How does a small protein hold on to a surface that mixes greasy and aromatic side chains with acidic loops and exposed backbone? Covering the nonpolar parts sheds water, but any polar group buried along the way needs a new partner. That is the problem posed by this site on a ChrR cupin-like domain protein from Burkholderiaceae, and we approach it with a 65-residue minibinder. Every structure and outcome here comes from computation, and no affinity has been measured.

The target: MQKSSNRETRSHYAIRQEDWRPLRIGDSHIPGYFWIPLSDDEDGAWSSYWMKIEAGARGPVHRHGTTELLVVHEGVLSDSDGATFTAGDVLTYAAGSNHATSSDTGCVVLVVARTGSTLAD

The starting binder, our first lead: RRPLERLPPRARRRVISQAKRIYMEDGSEAAVVAFAREFFREHGLAEDADEFARLFLANSDFFPV

Changes are always made to the binder, and each trial is compared with the current lead.

Q: Binder Ser28, in a loop, only grazes the target's Gly26 and Asp27. Does Ser28Gly weaken or strengthen the predicted association?

A: It strengthens it, and this becomes the current lead. Gly28 is just as peripheral, but binder Arg21 and Tyr23 gain hydrogen bonds to the backbone of target Leu38 and Gly26, while binder Asp26 loses one to target Arg24. Glycine's conformational freedom may let the loop settle differently.

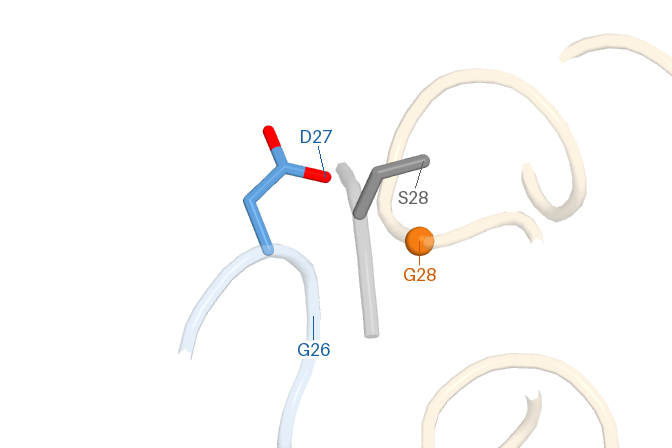
Ser28Gly beside target Gly26 and Asp27, with the old side chain gray, the new one orange and target residues blue. Dashes in these pictures mark polar contacts in a single prediction; the text goes by what most predictions agree on, which may be fewer bonds.

Q: Binder Asp26, in the same loop, now just brushes target Arg24. Does Asp26Glu leave predicted binding unchanged?

A: Yes, essentially, so the lead stays. The longer acid also hardly reaches Arg24, which suggests that neither contributes much.

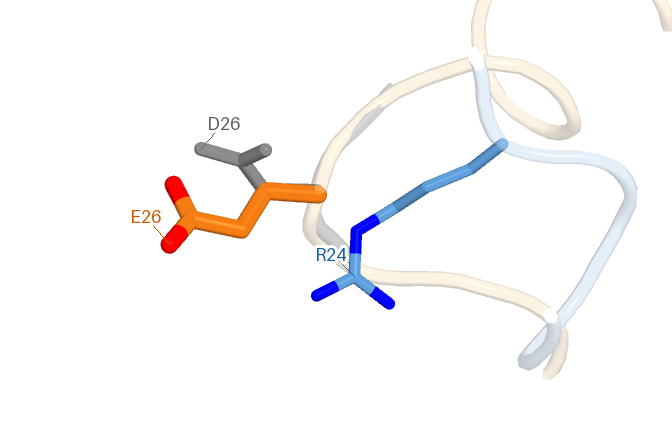
Asp26Glu with target Arg24.

Q: In the binder's second helix, Arg14 rests against target Asp43, Arg21 bonds to target Asp40 and the Leu38 backbone, and Tyr23 lies on target Ile25 and Gly26. Which direction does predicted binding move with Arg14Gly, Arg21Phe and Tyr23Leu?

A: Nowhere much, and the lead stays. Gly14 loses contact, Leu23 keeps the tyrosine's partners, and Phe21 trades polar bonds for packing against target Trp35, Pro37, Ser47 and Tyr49. Gains and losses may cancel.

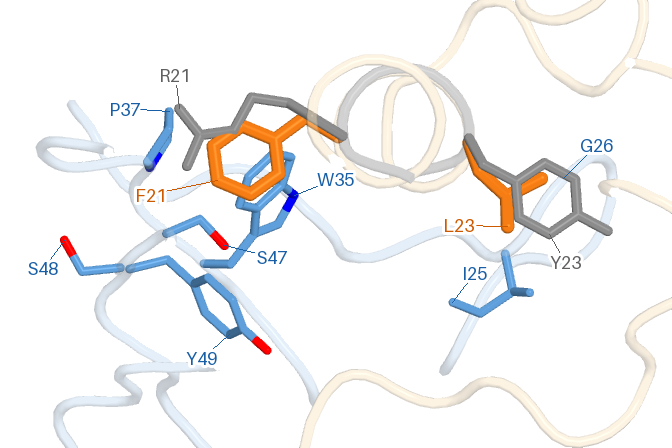
Arg21Phe and Tyr23Leu among target Ile25, Gly26, Trp35, Pro37 and Tyr49.

Q: In the binder's tail, Phe63 sits among target Leu23, Ile25, Ile30, Tyr33, Gly59, Pro60 and His62. Binder Pro64 meets target Leu23, Tyr49 and Met51, its backbone bonding to Tyr49. Do Phe63Gln and Pro64Arg, with Arg14Asn beside target Asp43, weaken or strengthen the modelled association?

A: They weaken it, and no reliable pose emerges. Polar side chains probably suit this largely nonpolar pocket poorly, though the three changes cannot be separated.

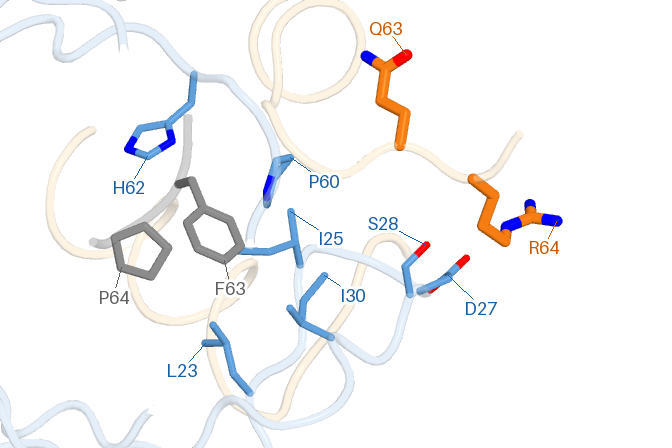
Phe63Gln and Pro64Arg laid onto the earlier design's pose, near target Leu23, Ile25, Ile30 and His62.

Q: Binder Arg12 touches target Ser117, and binder Leu55, in the fourth helix, touches target Leu119. Do Arg12Tyr and Leu55Arg, together with Phe63Glu in the pocket, leave predicted binding unchanged?

A: No, it falls steeply, and the binder's placement becomes uncertain. Two nonpolar contact residues have become charged, and the cost of pulling charges out of water is a plausible cause.

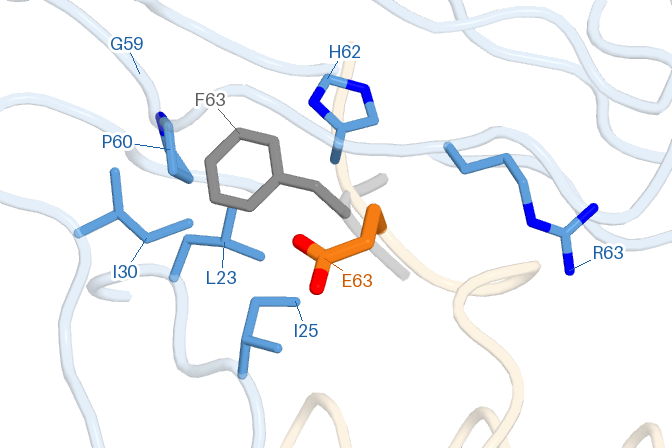
Phe63Glu with target Leu23, Ile25, Ile30, Pro60 and His62.

Q: Suppose the ring in that pocket gives way to another hydrophobic side chain. Which direction does predicted binding move with Phe63Leu alone?

A: Downward. Leu63 keeps target Ile25 and His62 but loses the rest of the pocket. Being greasy is apparently not enough, and the broad, flat ring seems needed to span the space.

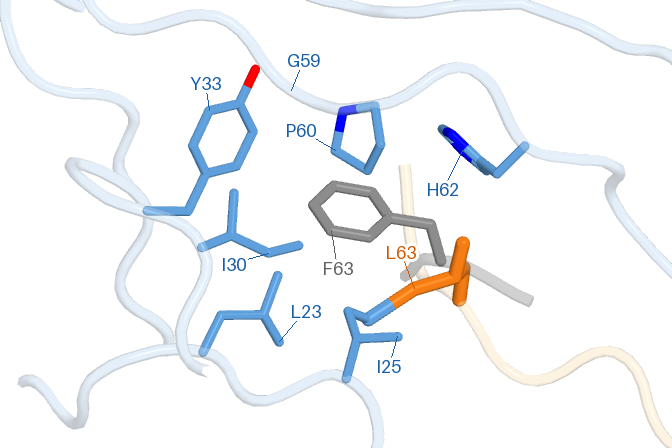
Phe63Leu with target Leu23, Ile25, Ile30, Tyr33 and His62.

Q: Binder Arg13, in the second helix, lies along target Gly44, Ala45 and Ser117. Does Arg13Tyr weaken or strengthen the predicted association?

A: It does neither, and the lead stays. Tyr13 still covers Gly44 and Ala45, and meets Thr115 instead of Ser117. This patch appears to accept either long side chain.

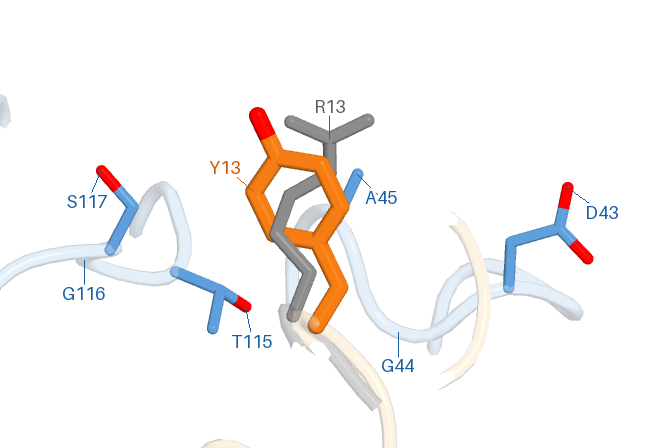
Arg13Tyr with target Gly44, Ala45, Thr115 and Ser117.

Q: Binder Glu25 forms a salt bridge with the target's Arg21 and leans on its Trp35. Binder Gly28 skims target Gly26 and Asp27, and binder Asp61 skims target His62. Do Glu25Phe, Gly28Ala and Asp61Glu leave predicted binding unchanged?

A: No, it goes down. Phe25 touches the same partners without the salt bridge, Ala28 stays marginal and Glu61 has no steady partner. The bond to target Leu38 that arrived with Gly28 also disappears, so a bulkier, stiffer loop may be responsible, though no change is isolated.

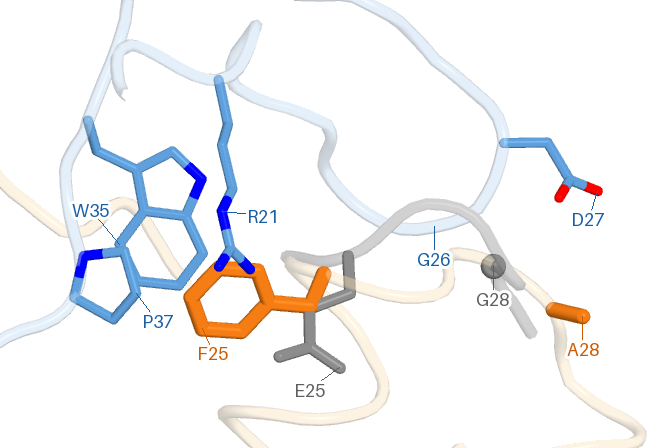
Glu25Phe and Gly28Ala with target Arg21, Gly26, Asp27 and Trp35.

Q: Binder Arg10, in the second helix, pairs with target Asp43. Which direction does predicted binding move with Arg10Lys?

A: Nowhere; it stays about flat, and the lead stands. Lys10 keeps the salt bridge, so either positive group seems to serve.

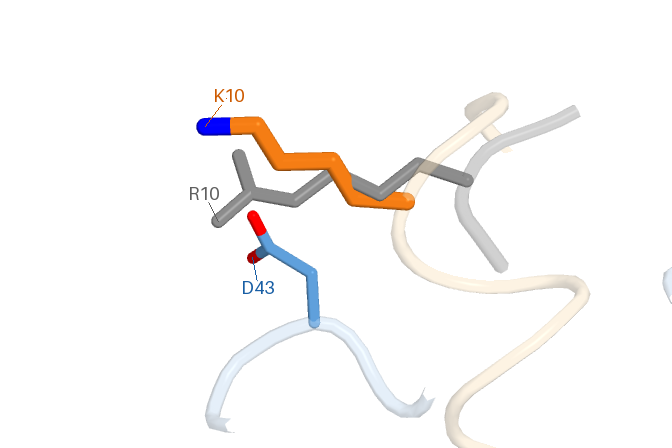
Arg10Lys with target Asp43.

Q: Binder Glu29, in the third helix, bonds through its backbone to target Asp27, bringing two negative charges close. Does Glu29Asp weaken or strengthen the modelled association?

A: Neither, so it is not adopted. Asp29 keeps both the bond and the like-charge pairing, which probably explains the tie.

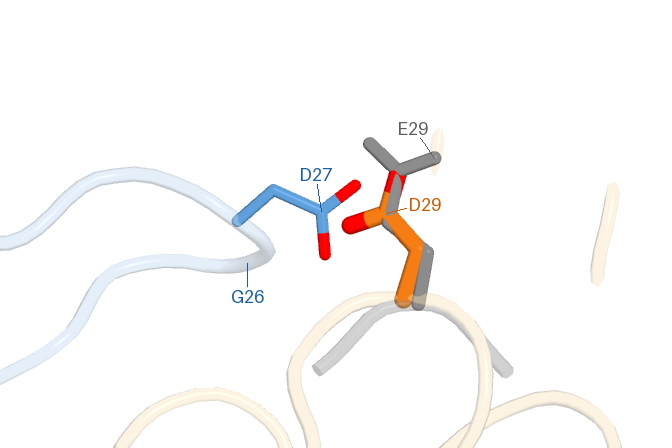
Glu29Asp with target Gly26 and Asp27.

Q: Take binder Arg13 on the target's Gly44 patch, Asp26 near target Arg24, and Phe63 in its pocket. Do Arg13Gln, Asp26Asn and Phe63Leu leave predicted binding unchanged?

A: No, it drops. Gln13 adds a hydrogen bond to the target's Thr115 backbone and Asn26 remains peripheral, but Leu63 again reaches only target Ile25 and His62. Since Phe63Leu is unfavorable alone, it is the likely cause.

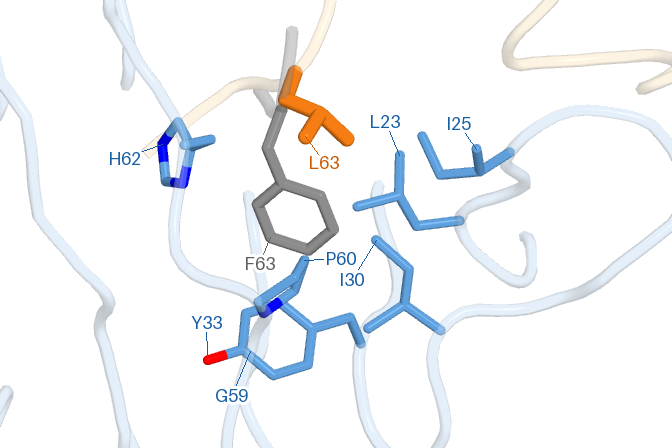
Phe63Leu with target Ile25, Ile30, Tyr33, Pro60 and His62.

Q: Return to binder Arg12 on target Ser117, Leu55 on target Leu119, and the ring at 63. Which direction does predicted binding move with Arg12His, Leu55Tyr and Phe63Met?

A: Downward. Flexible Met63 keeps much of the pocket but misses target Ile25 and Gly59. Tyr55 still touches Leu119 and His12 hardly meets Ser117, while binder Leu4 loses target Thr118 and Leu119. The loss could arise in either region.

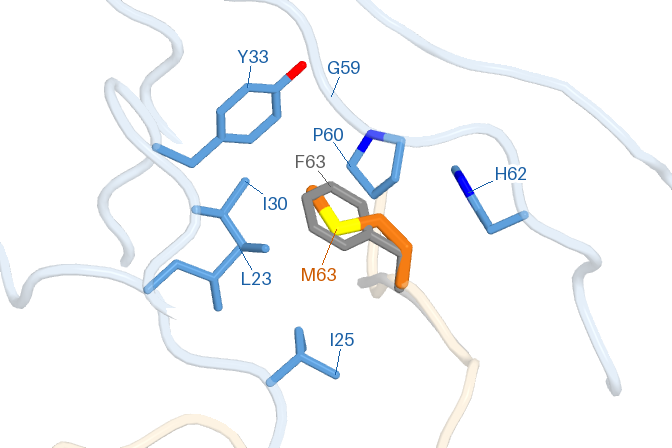
Phe63Met with target Leu23, Ile30, Tyr33, Pro60 and His62.

Q: Binder Phe63 reaches from target Tyr33 to His62. Does Phe63Ile weaken or strengthen the predicted association?

A: It weakens it. Like leucine, isoleucine retains only target Ile25 and His62, again suggesting that a compact, branched side chain underfills the pocket.

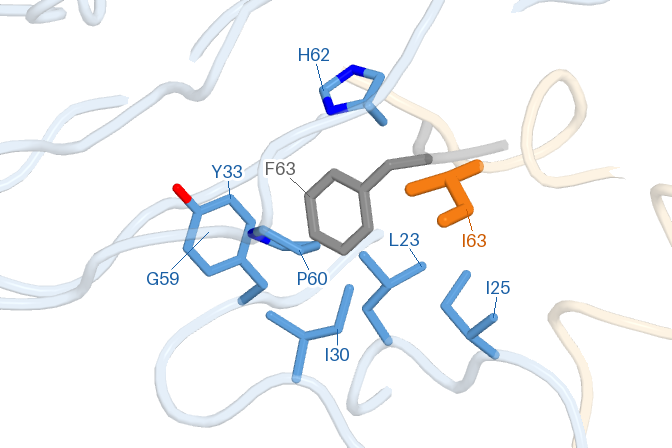
Phe63Ile with target Leu23, Ile25, Ile30, Tyr33 and His62.

Q: Binder Ile16, in the second helix, nestles against target Thr115, Ser117 and Thr118. Does Ile16Glu, with Asp26Glu near target Arg24 and Pro64His at target Tyr49 and Met51, leave predicted binding unchanged?

A: No, it falls sharply, leaving no trustworthy pose. Asp26Glu is neutral alone, so suspicion rests on burying a charge at 16, losing proline's compact, rigid ring, or both.

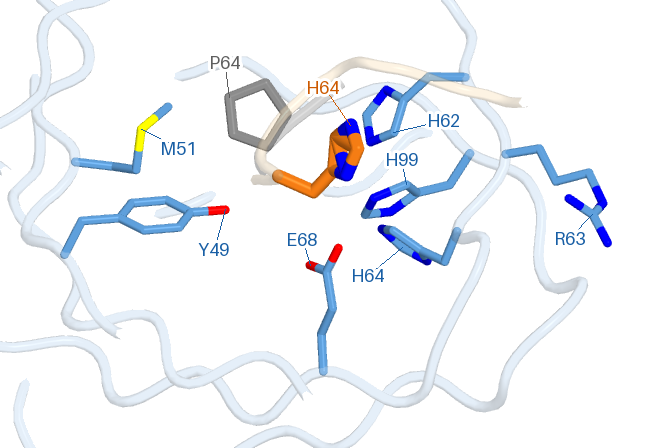
Pro64His with target Tyr49, Met51, His62 and Glu68.

Q: Binder Phe62 lightly touches target Ile25, next to Phe63 and Pro64 in the pocket, while Arg13 covers target Gly44 and Ala45. Which direction does predicted binding move with Arg13Leu, Phe62Ala and Pro64Lys?

A: Far downward, with no dependable pose to inspect. Every Pro64 replacement so far accompanies a loss, hinting that proline shapes the tail, but each comes with other changes.

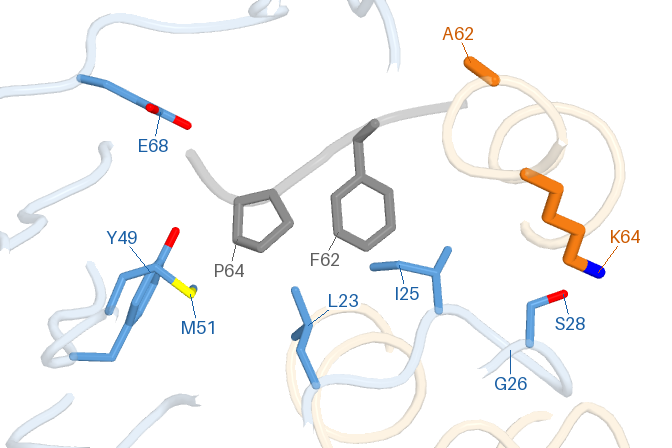
Pro64Lys and Phe62Ala laid onto the earlier design's pose, near target Leu23, Ile25, Tyr49 and Met51.

Q: Binder Glu25 contacts target Arg21 and Trp35, Asp26 grazes target Arg24, and Glu29 bonds to target Asp27. Do Glu25Gly, Asp26Glu and Glu29Asp weaken or strengthen the predicted association?

A: They strengthen it greatly, and all three enter the current lead. Gly25 gives up the salt bridge, and positions 26 and 29 keep their contacts. Yet binder Arg21 now lies against target Trp35 and bonds to Ser47, and the backbone of binder Met24 bonds to Trp35. The two acid swaps are each neutral alone, which points to Gly25 making room for its neighbors, although it is never tried by itself.

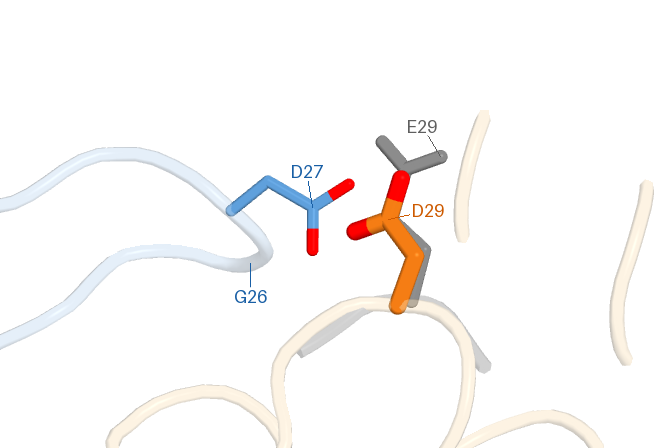
Glu29Asp with target Gly26 and Asp27.

Q: The binder's terminal Val65 sits among target Tyr33, Met51, Leu70 and Val111, its backbone bonding to His62 and Thr101. Binder Leu4 covers target Thr118 and Leu119, and Gly28 borders target Asp27. Do Leu4Arg, Gly28Asp and Val65Ala leave predicted binding unchanged?

A: No, it plunges, and the pose is unresolved. A charge on a greasy patch, an acid beside an acid and an underfilled pocket could each contribute.

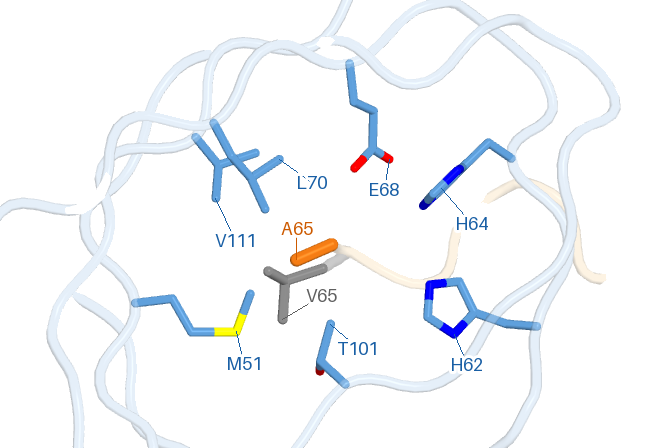
Val65Ala with target Met51, Leu70, Thr101 and Val111.

Q: Binder Gln18 has no steady target partner, Phe56 touches target Leu119, and Val65 occupies its hydrophobic pocket. Which direction does predicted binding move with Gln18Gly, Phe56Tyr and Val65Ile?

A: Steeply downward, without a convincing pose, so contacts cannot explain it. Glycine may loosen the second helix, the new hydroxyl may be buried, or isoleucine may crowd the pocket.

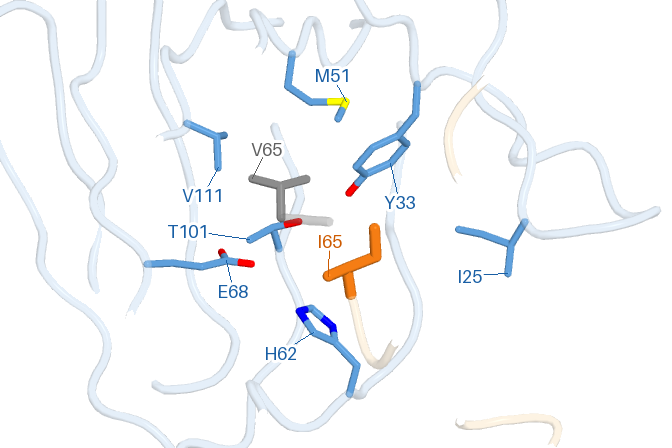
Val65Ile laid onto the earlier design's pose, near target Tyr33, Met51, Thr101 and Val111.

The best design overall carries Glu25Gly, Asp26Glu, Ser28Gly and Glu29Asp. It is predicted to bind far better than the start, with a confidently modelled interface.

Its sequence: RRPLERLPPRARRRVISQAKRIYMGEGGDAAVVAFAREFFREHGLAEDADEFARLFLANSDFFPV

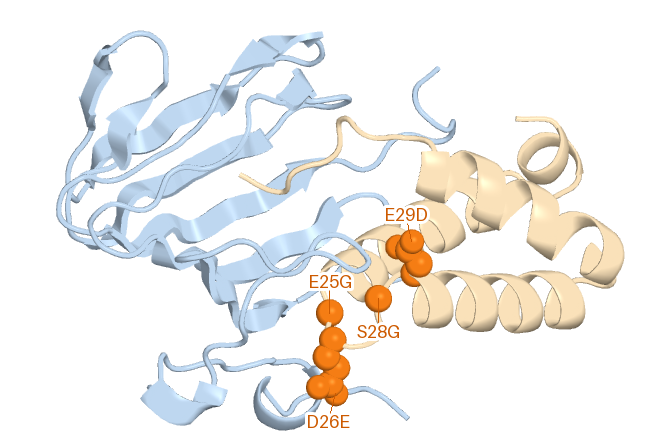
The final complex, with the target pale blue, the binder pale orange and side chains that differ from the start as orange spheres.

So what does this target want? The predictions favor a hydrophobic binder tail in its pocket. The clearest case is phenylalanine at 63, which outperforms both leucine and isoleucine. Pro64 and Val65 look worth keeping, as do nonpolar Leu4, Ile16, Phe52, Leu55 and Phe56 along the target's Thr115 to Leu119 stretch, though the evidence for these comes from combined changes or contacts alone.

In the binder's central loop, the predictions favor glycine at 28 and probably at 25, apparently letting binder Arg21, Tyr23 and Met24 settle against target Trp35, Gly26 and nearby backbone. There is latitude elsewhere: arginine or lysine at 10 opposite target Asp43, arginine or tyrosine at 13, and either acid at 26 and 29. The things to avoid are a smaller side chain at 63 and, more tentatively, charges at the nonpolar contacts and added bulk in that loop.